# Substitutions in a minibinder against a Rhipicephalinae lipocalin

The target was a lipocalin from Rhipicephalinae.

Target sequence: MLPVIVTSFISIAAAHFDYPGRPTIDDLPKFYQPKQITYLVIRSYISKVHGQDPICIHNKVHNLTGANLYFEQTYTYKSGDLEISHRLPVKATISRKDGYDVAPFMEAVTTNVFQLKRNYYFHYYDDKAHCAVLTFKDYSGTLRCELHTWKTTASYTYYGNCHDEYKYQCPGRQSHYVYLRDCPNAV

Starting binder sequence: GRLDELERELGEHLVAGDAAAADATLEEYRRAIATYSPAELAEYRSLVRQVDQVRIWAFPRDN

Modelled complex:
Amino acid sequence: MLPVIVTSFISIAAAHFDYPGRPTIDDLPKFYQPKQITYLVIRSYISKVHGQDPICIHNKVHNLTGANLYFEQTYTYKSGDLEISHRLPVKATISRKDGYDVAPFMEAVTTNVFQLKRNYYFHYYDDKAHCAVLTFKDYSGTLRCELHTWKTTASYTYYGNCHDEYKYQCPGRQSHYVYLRDCPNAV
Amino acid sequence: GRLDELERELGEHLVAGDAAAADATLEEYRRAIATYSPAELAEYRSLVRQVDQVRIWAFPRDN
């Protein structure tokens, strides 16, 4: 007797079974409210500038109008005793593929001379913990994960389900904590 | 000048998605600016900042 296929079923879109309750396009305005400050708290990668990995990375949301999100990202690194912060304006166009079970998509472009691009997926949003999980593929095609919070919850040690979703999206990656107690607006 | 040419080359490689070529251009840029006086660098302050942003946004690393 031939063995009946024991594992013949493939969980269709097993990578798409991130969690029940996948975010909708309407969840983005709940997280990216006008004038909101969001922090990148945990990421699966480093990006050294002048030998240092930037910290206190945060976004000041200007507005989300129609499908366009406008924000200014700030990075901080130290040079001797000085803290140096650089601001980077970003426009993100938000969409979701109709007819597909995928997360909302954010095409982010910097408004500097290089027009740097990141295509983010907005995989998870927790409206109680005020946190979100984003992924993008870098220029080399490597998947990168980010856990973001509102400023008010950036110093917390508990991120609800966002931490579990972050680990699900980038399993086996070293986590880099880039929010520090002395980051601006960390009260 | 030389920095303007390197800026153009870097932009072309980034549009093409050629991470290795972009990284090589960034190394040429680093060597070029090492020869600049503070007064010369002040003229290029905005470009210097924006090239640093390329390193931050375009070249994530695992560790």

All structures and binding outcomes reported here were computed, and none was measured.

## Binder periphery and C-terminal loop

With E9→R/V15→Y, the complex was predicted to form more readily than with the starting binder. Neither helix 1 position made a persistent target contact before or after, so the contacts did not explain the gain. This mutant became the reference, the design on which further mutants were built and against which they were judged.

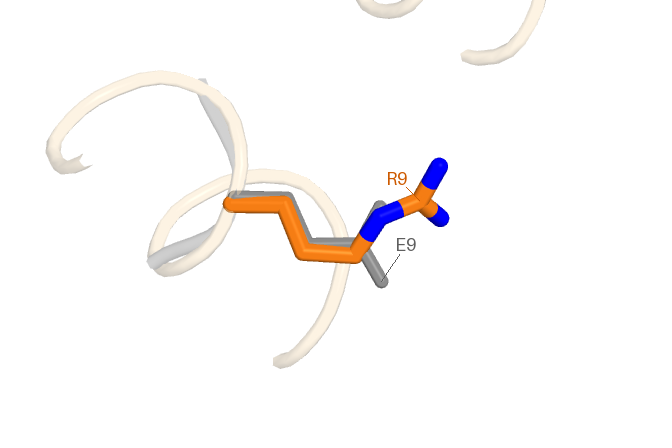
E9→R, with the old side chain gray and the new one orange; target residues, blue in other close-ups, are too distant to be drawn. These views use one predicted model apiece and draw its polar contacts as dashes; only those that persist from model to model count as bonds in the text.

Once the binder acquired D23→E/R61→E, the modelled complex was more stable. In helix 2, E23 grazed target S140, whereas D23 had no regular partner. Loop residue 61 kept its backbone-to-backbone hydrogen bond with target I46. Its charge reversal may have suited the nearby target R144, but neither substitution was tested alone. Both were carried into the new reference.

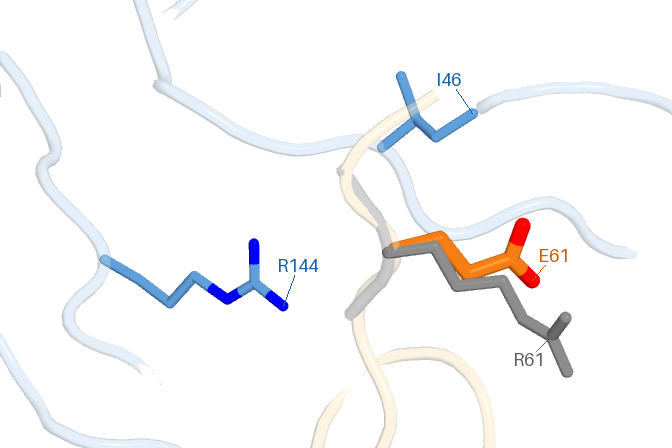
R61→E with target I46 and R144.

## Helix 3 and its flanking contacts

When E7→D/G11→Q/I56→F was introduced, predicted affinity fell sharply. In helix 1, residue 7 stayed against target F114, and Q11 made fuller contact with that ring than glycine had. In helix 3, F56 retained the contacts with target V49, P54 and Y75 and added I57 and L88, while its backbone hydrogen bond moved from target R118 to S47. Binder W57 lost target A108. The larger ring may have disturbed the neighbouring tryptophan, although the helix 1 substitutions could also have contributed. The reference was kept.

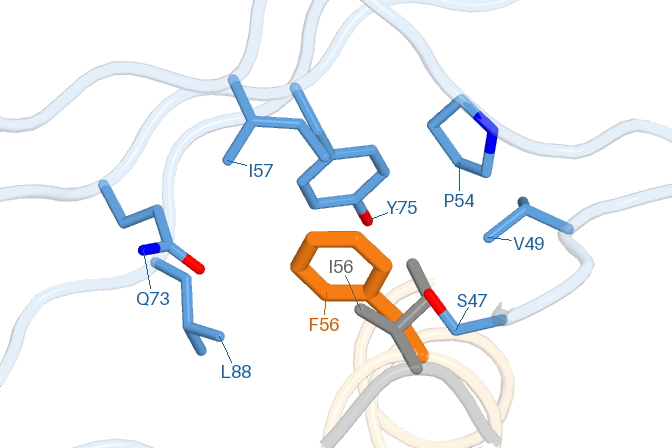
I56→F among target S47, V49, P54, I57, Y75 and L88.

Given Q50→W/P60→Y, the model expected greatly diminished binding. In the reference, Q50 of helix 3 lay against target N112, V113 and F114 and hydrogen-bonded to the V113 backbone. Loop residue P60 rested on target Y45, D138 and R144. The mutant could not be placed reliably and was dropped. Bulky aromatics may have fitted poorly in place of a slender amide and a compact, rigid proline.

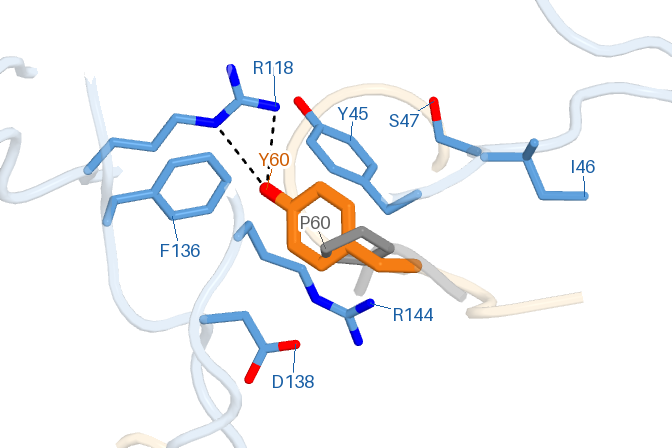
P60→Y near target Y45, F136, D138 and R144.

After Q53→Y/I56→N, the complex was predicted to form far less readily. Binder Q53 had hydrogen-bonded to target Y75 and N112, while I56, a helical turn away, had contacted target V49, P54 and Y75. No dependable binding geometry emerged, and the reference stood. Plausibly, tyrosine could not reproduce the amide's bonds, or asparagine was too polar for a largely hydrophobic patch.

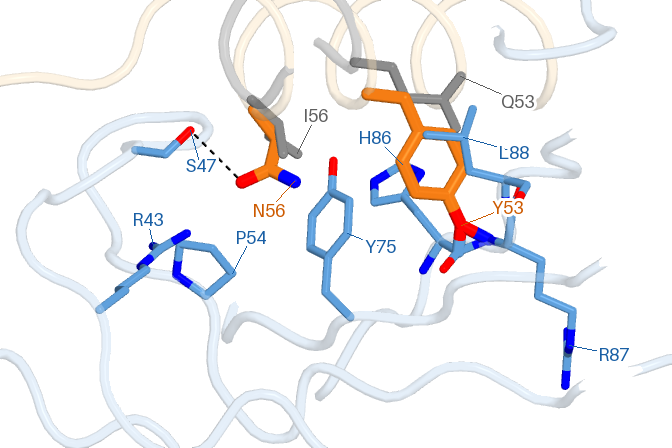
Q53→Y/I56→N with target P54, Y75, H86, R87 and L88.

With R49→S/W57→E in helix 3, the computed complex was much less stable. R49 had leaned on target H86. W57 had occupied a pocket lined by target L88, V90, A108, T110, L116, K117 and R118, and had hydrogen-bonded to target Q73. The mutant's placement was uncertain, and it was discarded. Replacing a large ring with a charge in that pocket seemed the likelier cause.

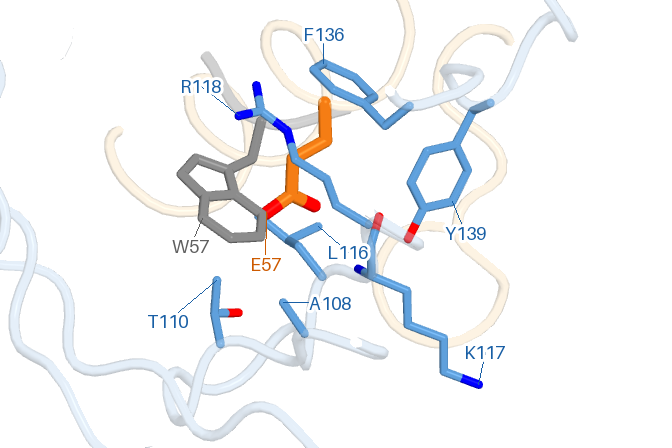
W57→E laid onto the earlier design's pose, with target A108, T110, L116, K117 and R118.

Putting L10→G/D62→V into the binder lowered predicted affinity steeply. L10 in helix 1 had contacted target F114, and loop residue D62 had formed a salt bridge with target R144. The model gave no trustworthy arrangement for the mutant, which was not kept. Glycine removes a hydrophobic side chain and tends to destabilize helices, and valine cannot form an ion pair, so either could have been responsible.

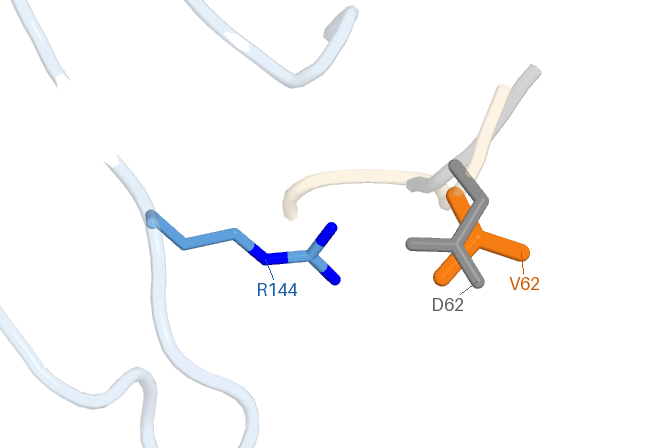
D62→V beside target R144.

For W57→D/D62→W, the expected binding was severely diminished. The pair removed both the indole in the target pocket and the carboxylate paired with target R144. The new contacts could not be established, but a tryptophan in the loop evidently did not compensate for those losses. The reference was unchanged.

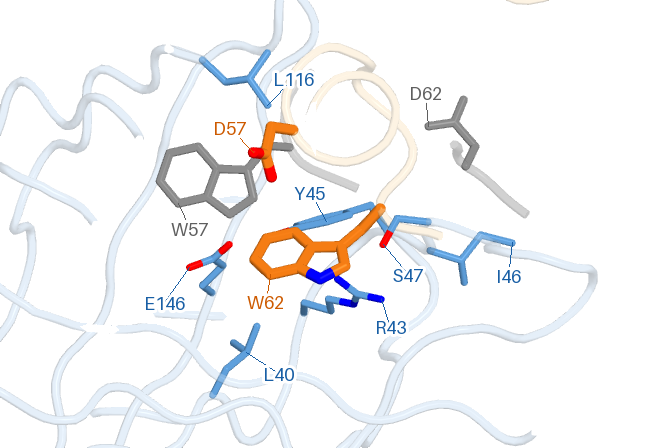
W57→D/D62→W laid onto the earlier design's pose, with target R43, Y45, I46, S47 and L116.

When the binder underwent Q53→A/E61→I, the complex was predicted to form less readily. A53 still touched target L88 but lost the hydrogen bonds to target Y75 and N112. I61 preserved the backbone bond with target I46 and added packing against I46 and K48. Elsewhere, binder L14 lost target F114 and L116, while binder D52 gained a hydrogen bond to target Y77. The added contacts apparently did not offset those lost, and the mutant was set aside.

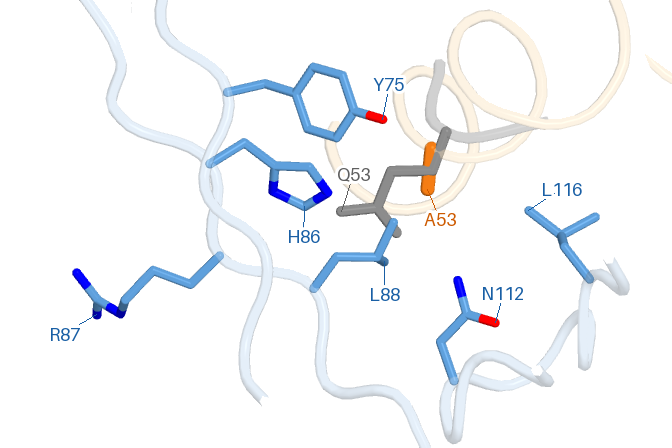
Q53→A with target Y75, L88 and N112.

## Helix 1 and the surface around target F114

With E7→Q/A34→D, the modelled complex was about as stable as before. Q7 met target F114 as glutamate had, suggesting that this contact did not need a charge. Residue 34 in helix 2 had no lasting target contact in either form. Neither substitution was adopted at this step.

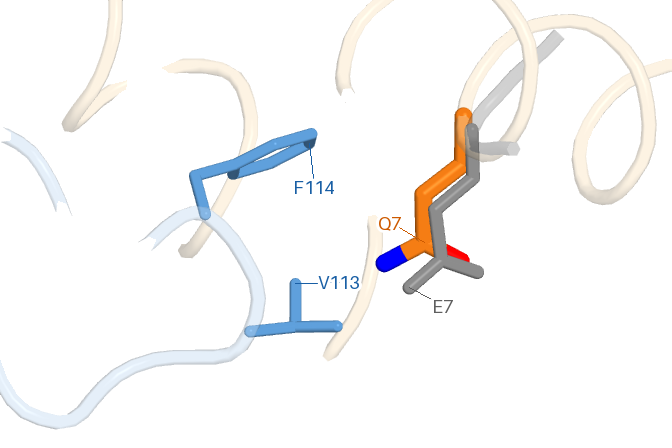
E7→Q beside target V113 and F114.

On introduction of L10→V/R55→A/I56→M, predicted affinity fell. The shorter V10 only just reached target F114, and binder L14 lost target F114 and L116. Residue 55 remained marginally in touch with target S47 and K48. M56 kept target V49 and Y75 but exchanged P54 for S47. Looser helix 1 packing or a poorer fit of the flexible methionine could have explained the decline. The reference was retained.

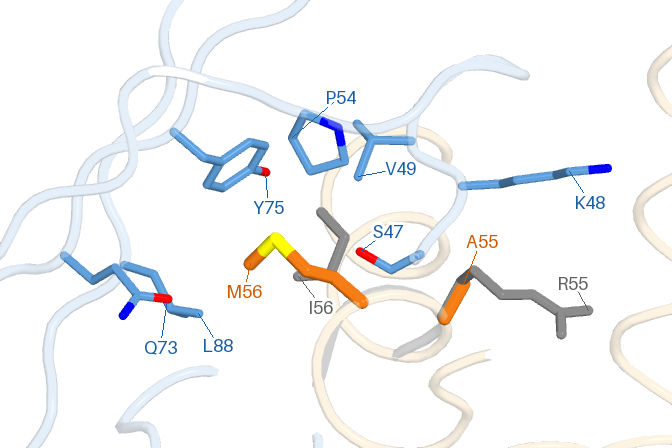
R55→A/I56→M with target S47, K48, V49, P54 and Y75.

## The pocket around binder W57 and the adjoining loop

Given A19→W/W57→N, the model expected much weaker binding. Residue 19 in helix 2 contacted target Y139 both before and after. N57 kept only the backbone hydrogen bond to target R118, losing the pocket contacts and the bond to target Q73. The binder shifted, and its Q50 lost contact with target N112 and its bond to V113. Asparagine was probably too small and polar to fill the pocket. The mutant was rejected.

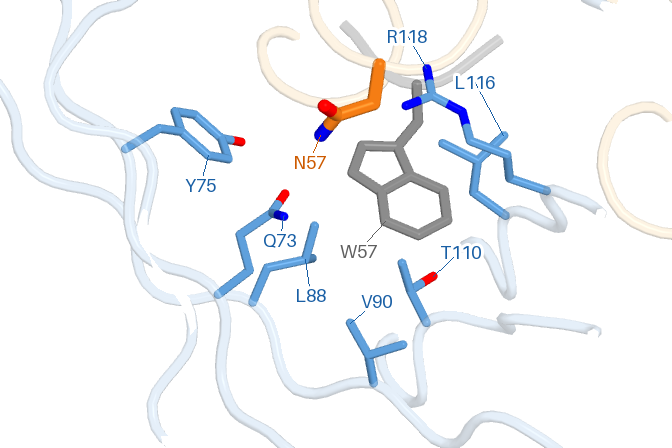
W57→N among target Q73, L88, V90, T110, L116 and R118.

Following W57→L/A58→I, the complex was predicted to form much less readily. L57 retained only target L116 and the backbone bond to R118, while residue 58 moved from target Y139 to L116. Binder I56 and P60 lost their backbone bonds to target R118 and R144, respectively. Hydrophobicity alone thus appeared insufficient at position 57, although I58 may have shared the cost. The reference stood.

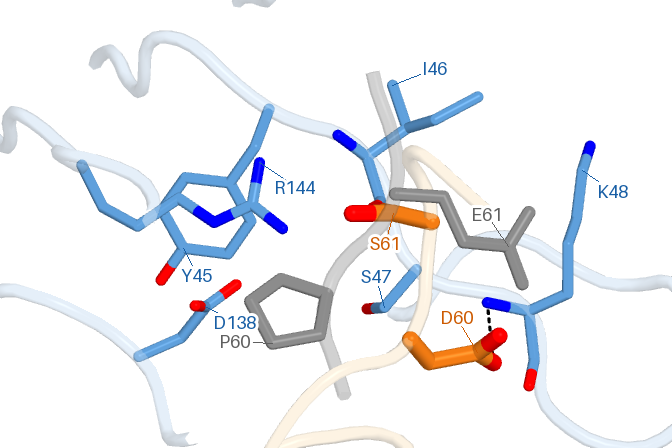
W57→L/A58→I with target Q73, L88, L116, R118 and Y139.

Once P60→D/E61→S was present, the computed complex was far less stable. Proline had nestled against target Y45, D138 and R144, with a backbone hydrogen bond to R144, whereas D60 merely brushed target I46 and R144. S61 still bonded to the target I46 backbone. Lost proline packing and rigidity, perhaps with repulsion from target D138, offered the likeliest explanation. Neither substitution was kept.

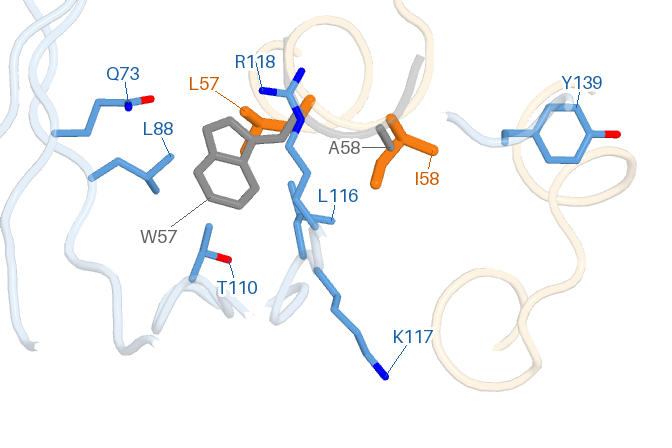
P60→D/E61→S with target Y45, I46, D138 and R144.

## Helix 2 and the interface rim

When I33→E/A34→D/T35→S was put into helix 2, predicted affinity rose. None of these positions contacted the target consistently in either design. Elsewhere, binder Q50 and D52 gained backbone hydrogen bonds to target N112 and Y75, respectively, and D52 reached target H86. Binder E7 lost target F114, and binder L14 and A19 lost target Y139. The benefit was presumably indirect, perhaps through the seating of helix 3, and could not be assigned to one substitution. This mutant became the reference.

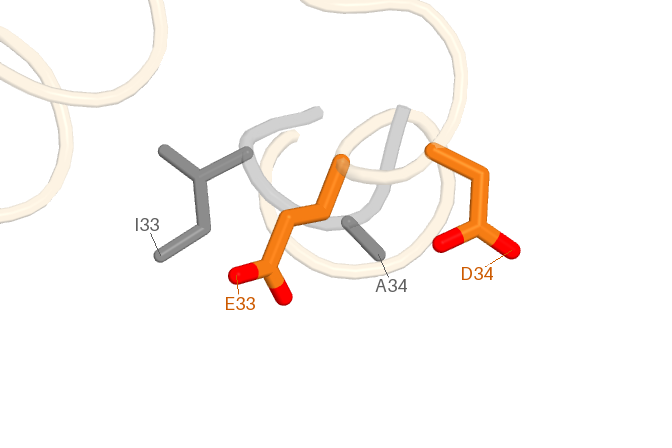
I33→E/A34→D, with the old binder laid onto the new pose and no target residue near enough to be drawn.

Given Y15→V/E61→S, the model expected essentially unaltered binding, and the reference was kept. Residue 15 skimmed target Y139 in both forms. S61 lost the glutamate's packing against target I46 but maintained the backbone bond. This tolerance of serine suggested that P60→D had driven the earlier loss with P60→D/E61→S.

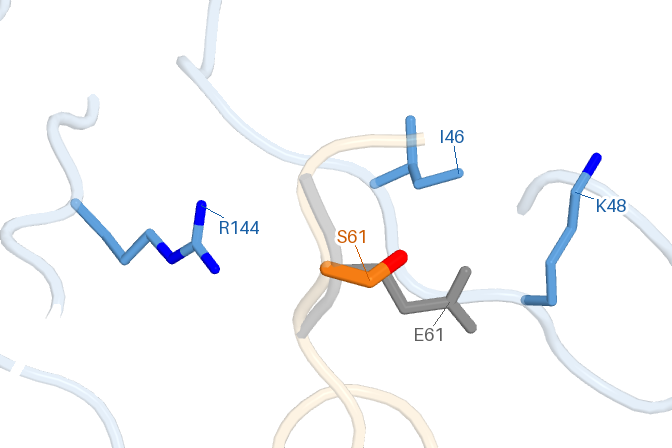
E61→S with target I46, K48 and R144.

## The whole interface

The best design carried E9→R/V15→Y/D23→E/I33→E/A34→D/T35→S/R61→E. It was predicted to bind far better than the starting binder, and its interface was modelled with confidence.

Final binder sequence: GRLDELERRLGEHLYAGDAAAAEATLEEYRRAEDSYSPAELAEYRSLVRQVDQVRIWAFPEDN

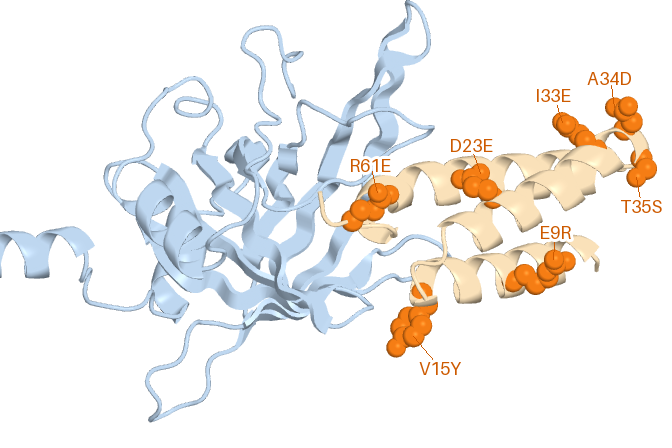
The final complex, with the target pale blue, the binder pale orange and side chains that differ from the start as orange spheres.

The predictions favored an interface carried by binder helix 3 and the following loop, although every mutant combined substitutions and individual roles remained inferences. The best-supported preference was tryptophan at position 57, filling the target pocket and bonding to target Q73. Mutants with glutamate, aspartate, asparagine or leucine there all fared far worse. Nearby, the favored designs kept hydrogen-bonding glutamines at 50 and 53, and isoleucine at 56 rather than an aromatic, polar or more flexible residue.

In the binder loop, the predictions favored proline at 60 and a carboxylate at 62 facing target R144, while position 61 bonded to target I46 with varied side chains. In helix 1, they favored leucines at 10 and 14 against target F114. Predicted gains came from the rim and from positions outside the contact surface, mostly with polar or charged residues. The changes to avoid were shrinking the hydrophobic anchors, removing the polar groups that bonded to the target, and adding aromatic bulk at established contacts.